# Nanobody mutations against a PTS IIA subunit

The target is PTS lactose/cellobiose transporter subunit IIA from Entomospira.

Target sequence: MSEELNLEEAIFTIIASAGEARGKVFEAMSLAEAGKIGEAKARYAEADTELHAAHKIQTGFIQQESGGNPVEISMLFLHAQDHLMTAISEKALTEKIINLHAKVADLDARLRALEGK

Starting nanobody, numbered sequentially like the target: QVQLVESGGGLVQAGGSLRLSCAASGFTSSIRVAWWYRQAPGKEREWVAAITIRGGLTWYADSVKGRFTISRDNAKNTVYLQMNSLKPEDTAVYYCNVTVPGGSGSLERYWGQGTQVTVSA

The two are predicted to dock like this:
Amino acid sequence: MSEELNLEEAIFTIIASAGEARGKVFEAMSLAEAGKIGEAKARYAEADTELHAAHKIQTGFIQQESGGNPVEISMLFLHAQDHLMTAISEKALTEKIINLHAKVADLDARLRALEGK
Amino acid sequence: QVQLVESGGGLVQAGGSLRLSCAASGFTSSIRVAWWYRQAPGKEREWVAAITIRGGLTWYADSVKGRFTISRDNAKNTVYLQMNSLKPEDTAVYYCNVTVPGGSGSLERYWGQGTQVTVSA
Repeated sequence: MSEELNLEEAIFTIIASAGEARGKVFEAMSLAEAGKIGEAKARYAEADTELHAAHKIQTGFIQQESGGNPVEISMLFLHAQDHLMTAISEKALTEKIINLHAKVADLDARLRALEGK
Repeated sequence: QVQLVESGGGLVQAGGSLRLSCAASGFTSSIRVAWWYRQAPGKEREWVAAITIRGGLTWYADSVKGRFTISRDNAKNTVYLQMNSLKPEDTAVYYCNVTVPGGSGSLERYWGQGTQVTVSA
């Protein structure tokens, strides 16, 4: 059953979801390095889903502050935001890395074809 | 279907210890955060401990810090609360709660039925 999260509950949940997303993007990078581009993209999509959940929580606090209701800032809140921003950055870079590996795989296939195997 | 089953509650003298367990079953998605809450008579329910399932990061309410320890056994899909140096003010119904991914990027929370902990003077 869905329930509203208070600030402390939101903090812990953001950290957990960001951690899960980070794990999945690193798995996606390992798959891309092994040439398994389709699997890498699938794992990347799972990470995106995790970050969407965490981002909705953060967006709720941003909207609260924009509406003139200040959010209490604590070291735990800042720590949660750091986890979220780090995971978002890693996800964005992972997309680029997967695309690069896809290009390398394509170029390798074209080169092998030209070399006549 | 989805179930959380708490156990380990009971009556104990002040200064004693209890270990609560929360066994989770029927989840199709991995649990992200597990919580222990408590509710004393006439009071609002409050969280006392939390753990992230990945990574094992833990947090405690000030009233229990140093006395309570949350842990998990991912192979058994079970979360524990070790309660030491119990005080009469720890008397409450203790609830397990978990946060899991829902559809469309939402997060869902599930509650157990609760287990009574009574600490006598």

All structures and binding effects described here were computed, and none was measured.

## CDR1 and CDR3 around target E9 and F12

Trial 1 was W35->F/R109->F. In CDR1, W35 lay against target E9 and F12. In CDR3, R109 formed a salt bridge with E9, touched E3 and L5, and made a backbone hydrogen bond to M1. For predicted binding, the pair was strongly detrimental. No reliable pose emerged, possibly because a smaller ring and a lost charge both reduced support around E9.

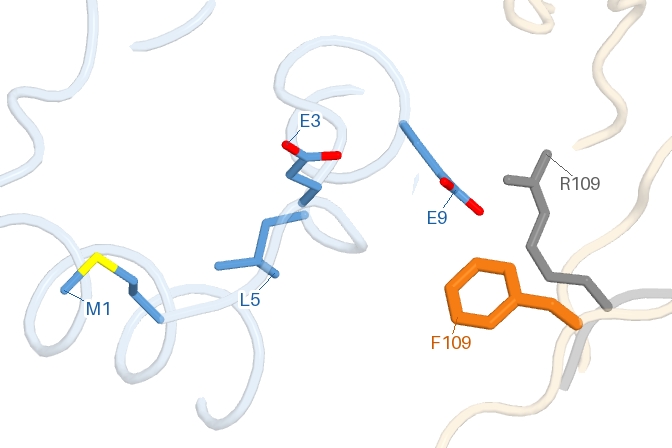
R109->F near target M1, E3, L5 and E9, with the old side chain gray, the new one orange and target residues blue. In every panel, a dashed line is a polar contact in that particular model; some don't hold up in repeat predictions, and the text doesn't count them.

Trial 2, W35->R/R109->N, replaced the same two residues flanking target E9. It greatly weakened predicted binding. Again the complex could not be placed confidently. Arginine might suit E9, but was probably a poor substitute for tryptophan against F12.

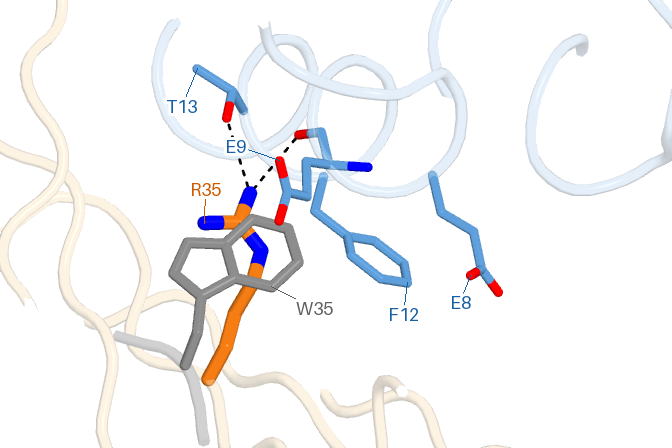
W35->R near target E8, E9, F12 and T13.

Trial 3 made R32->Y/V33->I in CDR1. R32 touched target E20 and formed a salt bridge with E50, but sat near the like-charged K24. V33 only grazed F12, T13 and A16. The prediction was that binding went up, and this became the working design. Y32 hydrogen-bonded to E50 and added contact with S17, while I33 reached F12. Closer packing and relief of repulsion plausibly outweighed the loss of salt bridges at binder positions 32 and 109.

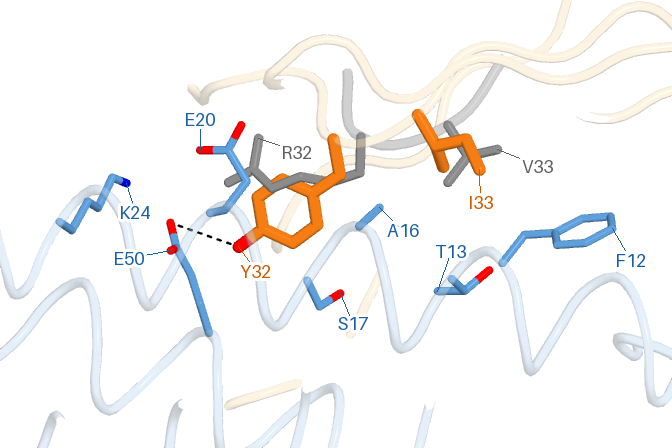
R32->Y/V33->I near target F12, S17, E20, K24 and E50.

## CDR3 between the target helices

Trial 4 was T99->I/S104->D/L107->D. T99 brushed target T13, S104 brushed H52 and K56, and L107 rested on A53. In terms of modelled binding, the combination was very harmful. There was no dependable pose. Putting a carboxylate into the largely nonpolar site of L107 was one likely cost.

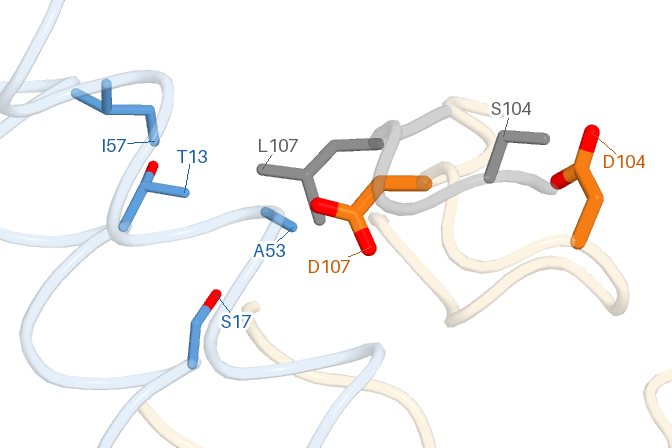
L107->D/S104->D laid onto the earlier design's pose, near target T13, S17, A53 and I57.

Trial 5 made G55->S/L107->I. G55, in CDR2, had no steady target contact, and L107 met target A53. The pair improved predicted binding and was carried forward. S55 stayed out of contact, while I107 settled against L5 and T13. Elsewhere, binder S30 engaged target E20 and K24, and binder Y32 reached A16, suggesting a better overall seating.

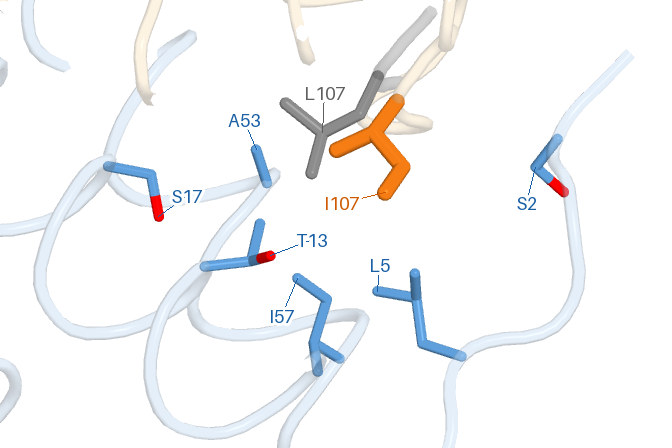
L107->I near target L5, T13, A53 and I57.

Trial 6 was S106->H/I107->D. S106 skimmed target A53 and K56, and I107 leaned on L5 and T13. Computed binding was sharply down. No credible pose remained. As in trial 4, aspartate at 107 was a suspect, though neither trial tested it alone.

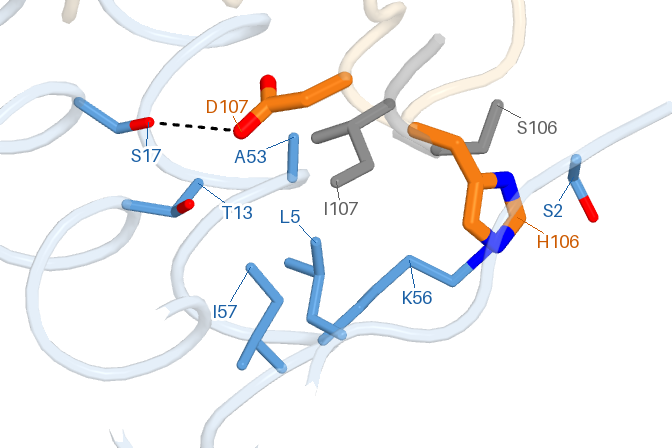
I107->D/S106->H near target L5, T13, A53 and K56.

Trial 7 made L57->I/I107->F. Binder L57, in CDR2, grazed target I15, while I107 contacted L5 and T13. For predicted binding, this was detrimental. Binder I57 remained peripheral. F107 spread across target T13, S17, A53 and I57, and its backbone hydrogen-bonded to S2, but binder Y32 lost A53. The ring may have competed with Y32 for space.

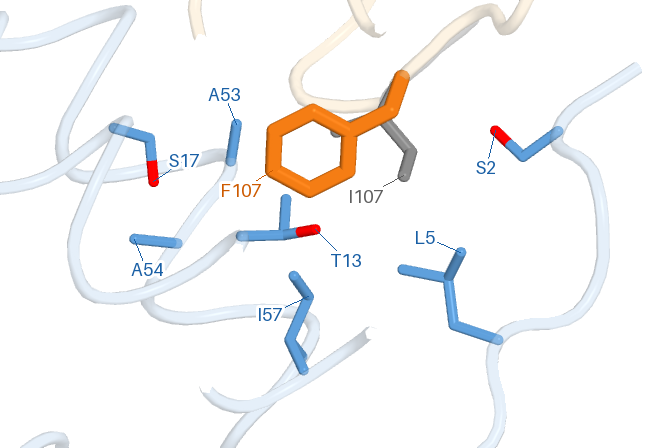
I107->F near target S2, T13, S17, A53 and I57.

## CDR1 and CDR3 around target E50

Trial 8, Y32->R/I33->V/S55->G, restored three starting residues. Y32 covered target A16, S17, E20, E50 and A53, I33 touched F12 and A16, and S55 touched nothing steadily. The reversal weakened modelled binding. R32 regained its E50 salt bridge but again sat near K24, V33 made only glancing contact, and binder S30 lost its hydrogen bonds. Since I107 remained, it apparently did not account for the gains so far by itself.

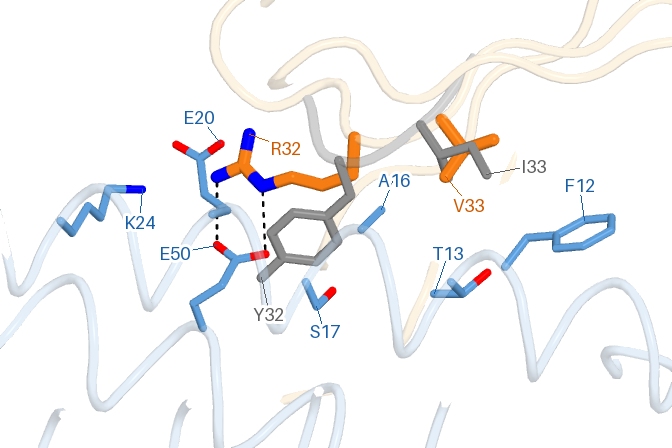
Y32->R/I33->V near target F12, A16, E20, K24 and E50.

Trial 9 was P101->S/I107->F. P101, in CDR3, lightly touched target T49 and E50, and I107 lay on L5 and T13. Predicted binding was about flat, so the working design stood. S101 remained marginal, and F107 now met target L5 and I57. Phenylalanine therefore seemed tolerable in some settings, without a clear advantage.

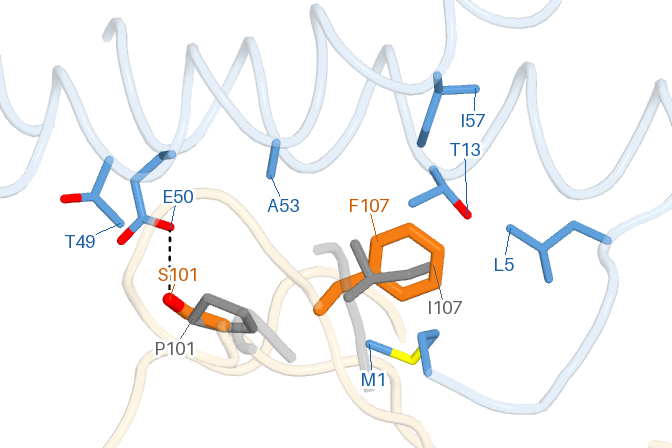
I107->F/P101->S near target L5, T49, E50 and I57.

Trial 10 made L57->I/P101->S/G102->S. Binder L57 skimmed target I15, P101 skimmed T49 and E50, and G102 had no steady partner. As far as predicted binding went, the trio was beneficial, and it became the working design. S101 now hydrogen-bonded to target E50, and binder S106 to K56, although I107 lost L5. Positions 57 and 102 gained no contacts. Because S101 had made no such bond in trial 9, the combination may have reshaped CDR3.

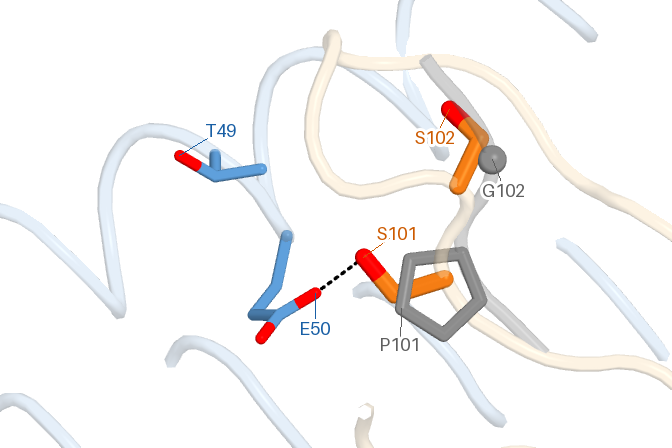
P101->S/G102->S near target T49 and E50.

## CDR2 over target F12 and I15

Trial 11 was W59->E/S104->F. W59, in CDR2, covered target F12 and I15, while S104 grazed T49 and H52. The pair severely weakened computed binding. E59 kept F12 but lost I15, binder W47 also left F12, and F104 gained no real contact. A charged side chain probably suited this hydrophobic patch poorly.

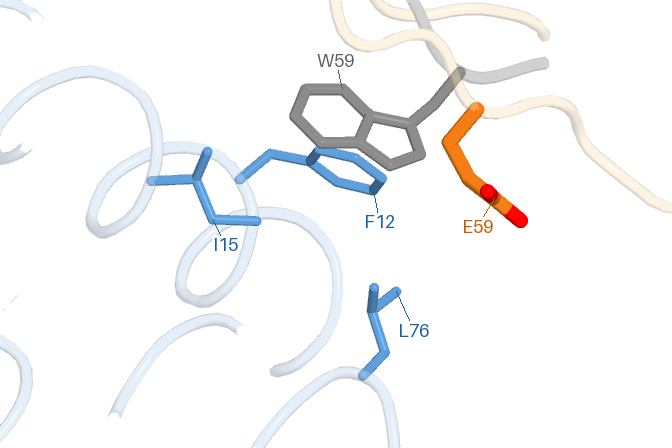
W59->E near target F12, I15 and L76.

Trial 12 made W59->L/S104->T/R109->Q. W59 lay over target F12 and I15, S104 brushed T49 and H52, and R109 rested on L5. The forecast for binding was far down. L59 missed I15, T104 and Q109 made only faint contact, and binder W47 and W111 lost target F12 and E3 respectively. Hydrophobicity without tryptophan's reach may have been insufficient, though the other mutations could also have contributed.

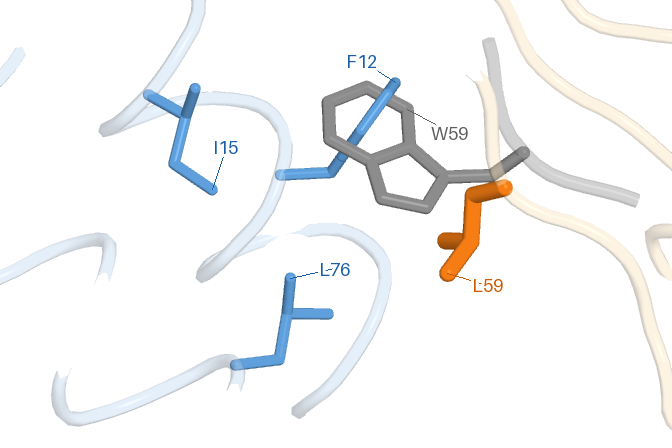
W59->L near target F12, I15 and L76.

## CDR1 and CDR3 along the central helices

Trial 13 was Y32->G/N97->D. Y32 spanned target A16, S17, E20, E50 and A53, whereas N97, in CDR3, had no steady contact. For modelled binding, this was highly detrimental. G32 only grazed A16, D97 found no partner, and binder S30 lost E20 and K24. Removing the ring probably emptied a space between two target helices.

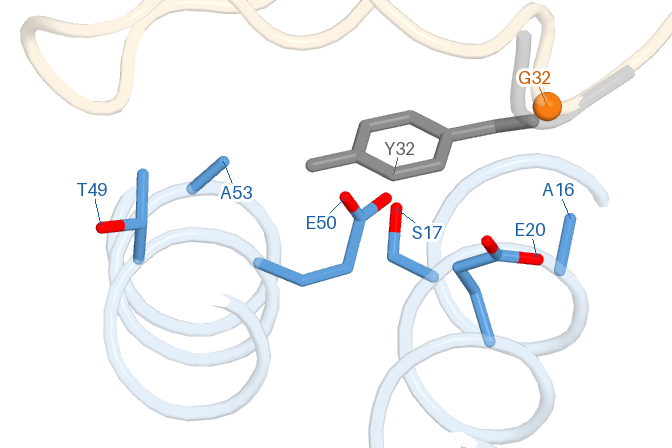
Y32->G near target A16, S17, E20, E50 and A53.

Trial 14 made I33->V/G105->E. I33 pressed against target F12 and A16, and G105 made a backbone hydrogen bond to A53. These mutations weakened predicted binding. V33 fell back to light contact, and E105 touched H52 but lost the backbone bond. Glycine's flexibility may have allowed that close approach.

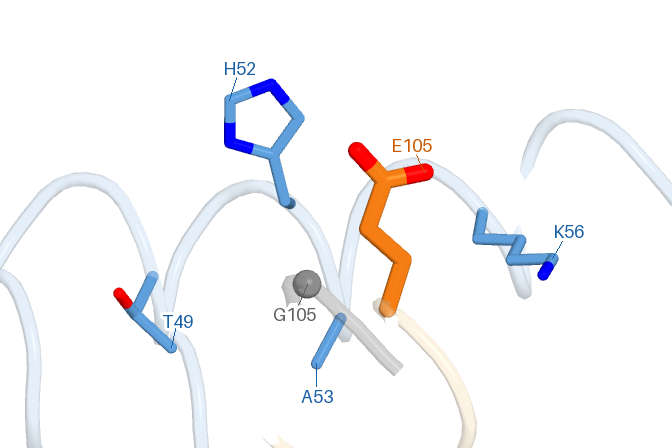
G105->E near target T49, H52, A53 and K56.

Trial 15 was S30->T/Y32->N. S30 hydrogen-bonded to target E20 and K24, and Y32 combined broad packing with a hydrogen bond to E50. Expected binding went down. T30 lost the bond to E20. N32 bonded to S17 and E50 but lacked the ring's packing, suggesting that hydrogen bonds alone could not replace tyrosine.

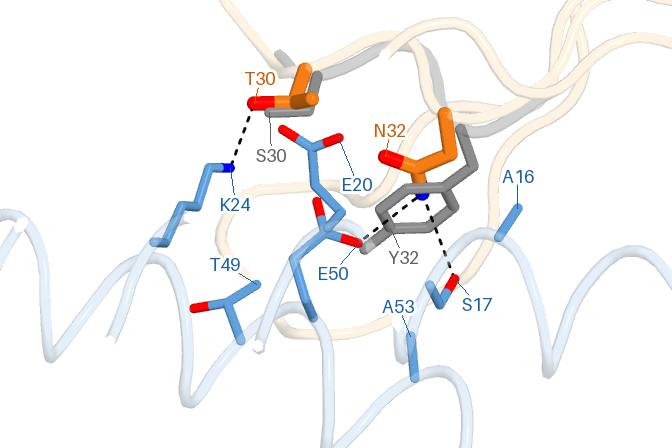
Y32->N/S30->T near target S17, E20, K24 and E50.

Trial 16 made S30->R/I57->S/G103->R. S30 linked target E20 and K24, binder I57 grazed I15, and G103, in CDR3, grazed T49. With respect to predicted binding, the set was detrimental. R30 formed a salt bridge with E20 but approached K24. S57 lost contact, R103 gained none, and binder S101 lost its bond to E50. A neutral hydroxyl probably served the oppositely charged E20 and K24 better than arginine.

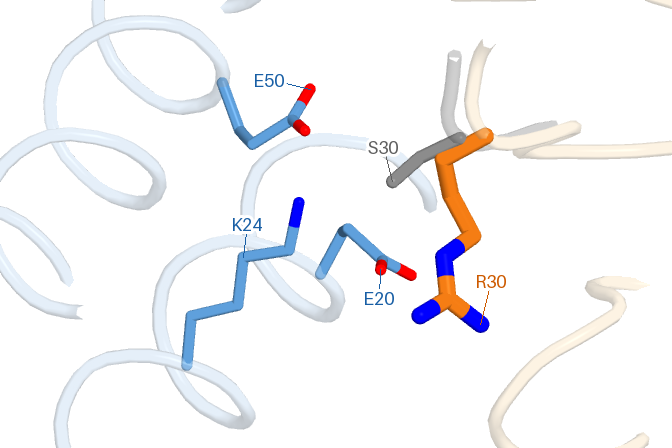
S30->R near target E20, K24 and E50.

## The tryptophans flanking target F12

Trial 17 was W35->A/W59->F. W35 contacted target E9 and F12, and W59 contacted F12 and I15. The pair greatly weakened modelled binding. A35 had no steady contact, F59 kept both partners, and binder W111 no longer lay against E3. The gap at 35 was the likelier cause, although it was not isolated.

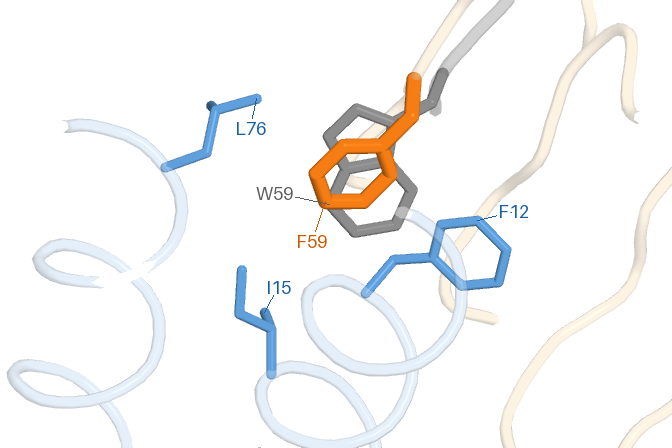
W59->F near target F12, I15 and L76.

## What this target wants

The best design came from trial 10 and carried R32->Y/V33->I/G55->S/L57->I/P101->S/G102->S/L107->I. Its predicted binding was far better than the start's, with moderate confidence in the modelled interface.

Final nanobody: QVQLVESGGGLVQAGGSLRLSCAASGFTSSIYIAWWYRQAPGKEREWVAAITIRSGITWYADSVKGRFTISRDNAKNTVYLQMNSLKPEDTAVYYCNVTVSSGSGSIERYWGQGTQVTVSA

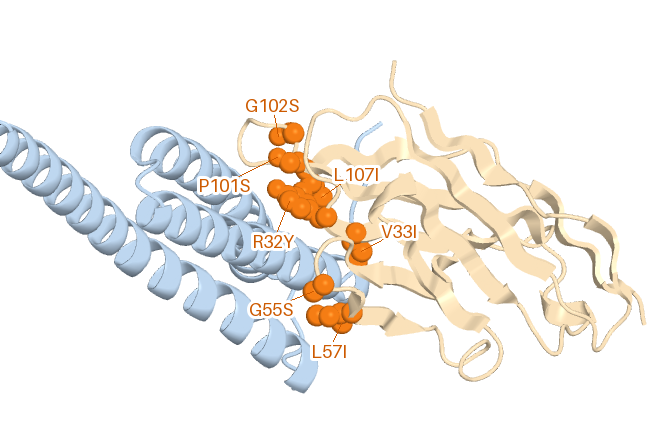
The final complex, with the target pale blue, the binder pale orange and side chains that differ from the start as orange spheres.

The predictions favored large hydrophobic side chains around target F12 and I15, supplied by binder W35, W47 and W59 with help from I33. They also favored tyrosine at binder 32, packing between helices while bonding to target E50, and isoleucine at 107 against target T13 and I57.

At the polar edges, the preferred residues were small: binder S30 for target E20 and K24, S101 for E50, S106 for K56, and G105 for the A53 backbone. Binder R54 paired with target E20 and E27, Y37 with E9, and W111 with E3, but these positions were never varied.

Since mutations always came in groups, the warnings are inferences. The predictions argued against replacing W35 or W59, shrinking Y32 or I33, putting aspartate at 107, and placing arginine beside target K24, even when it gained a salt bridge.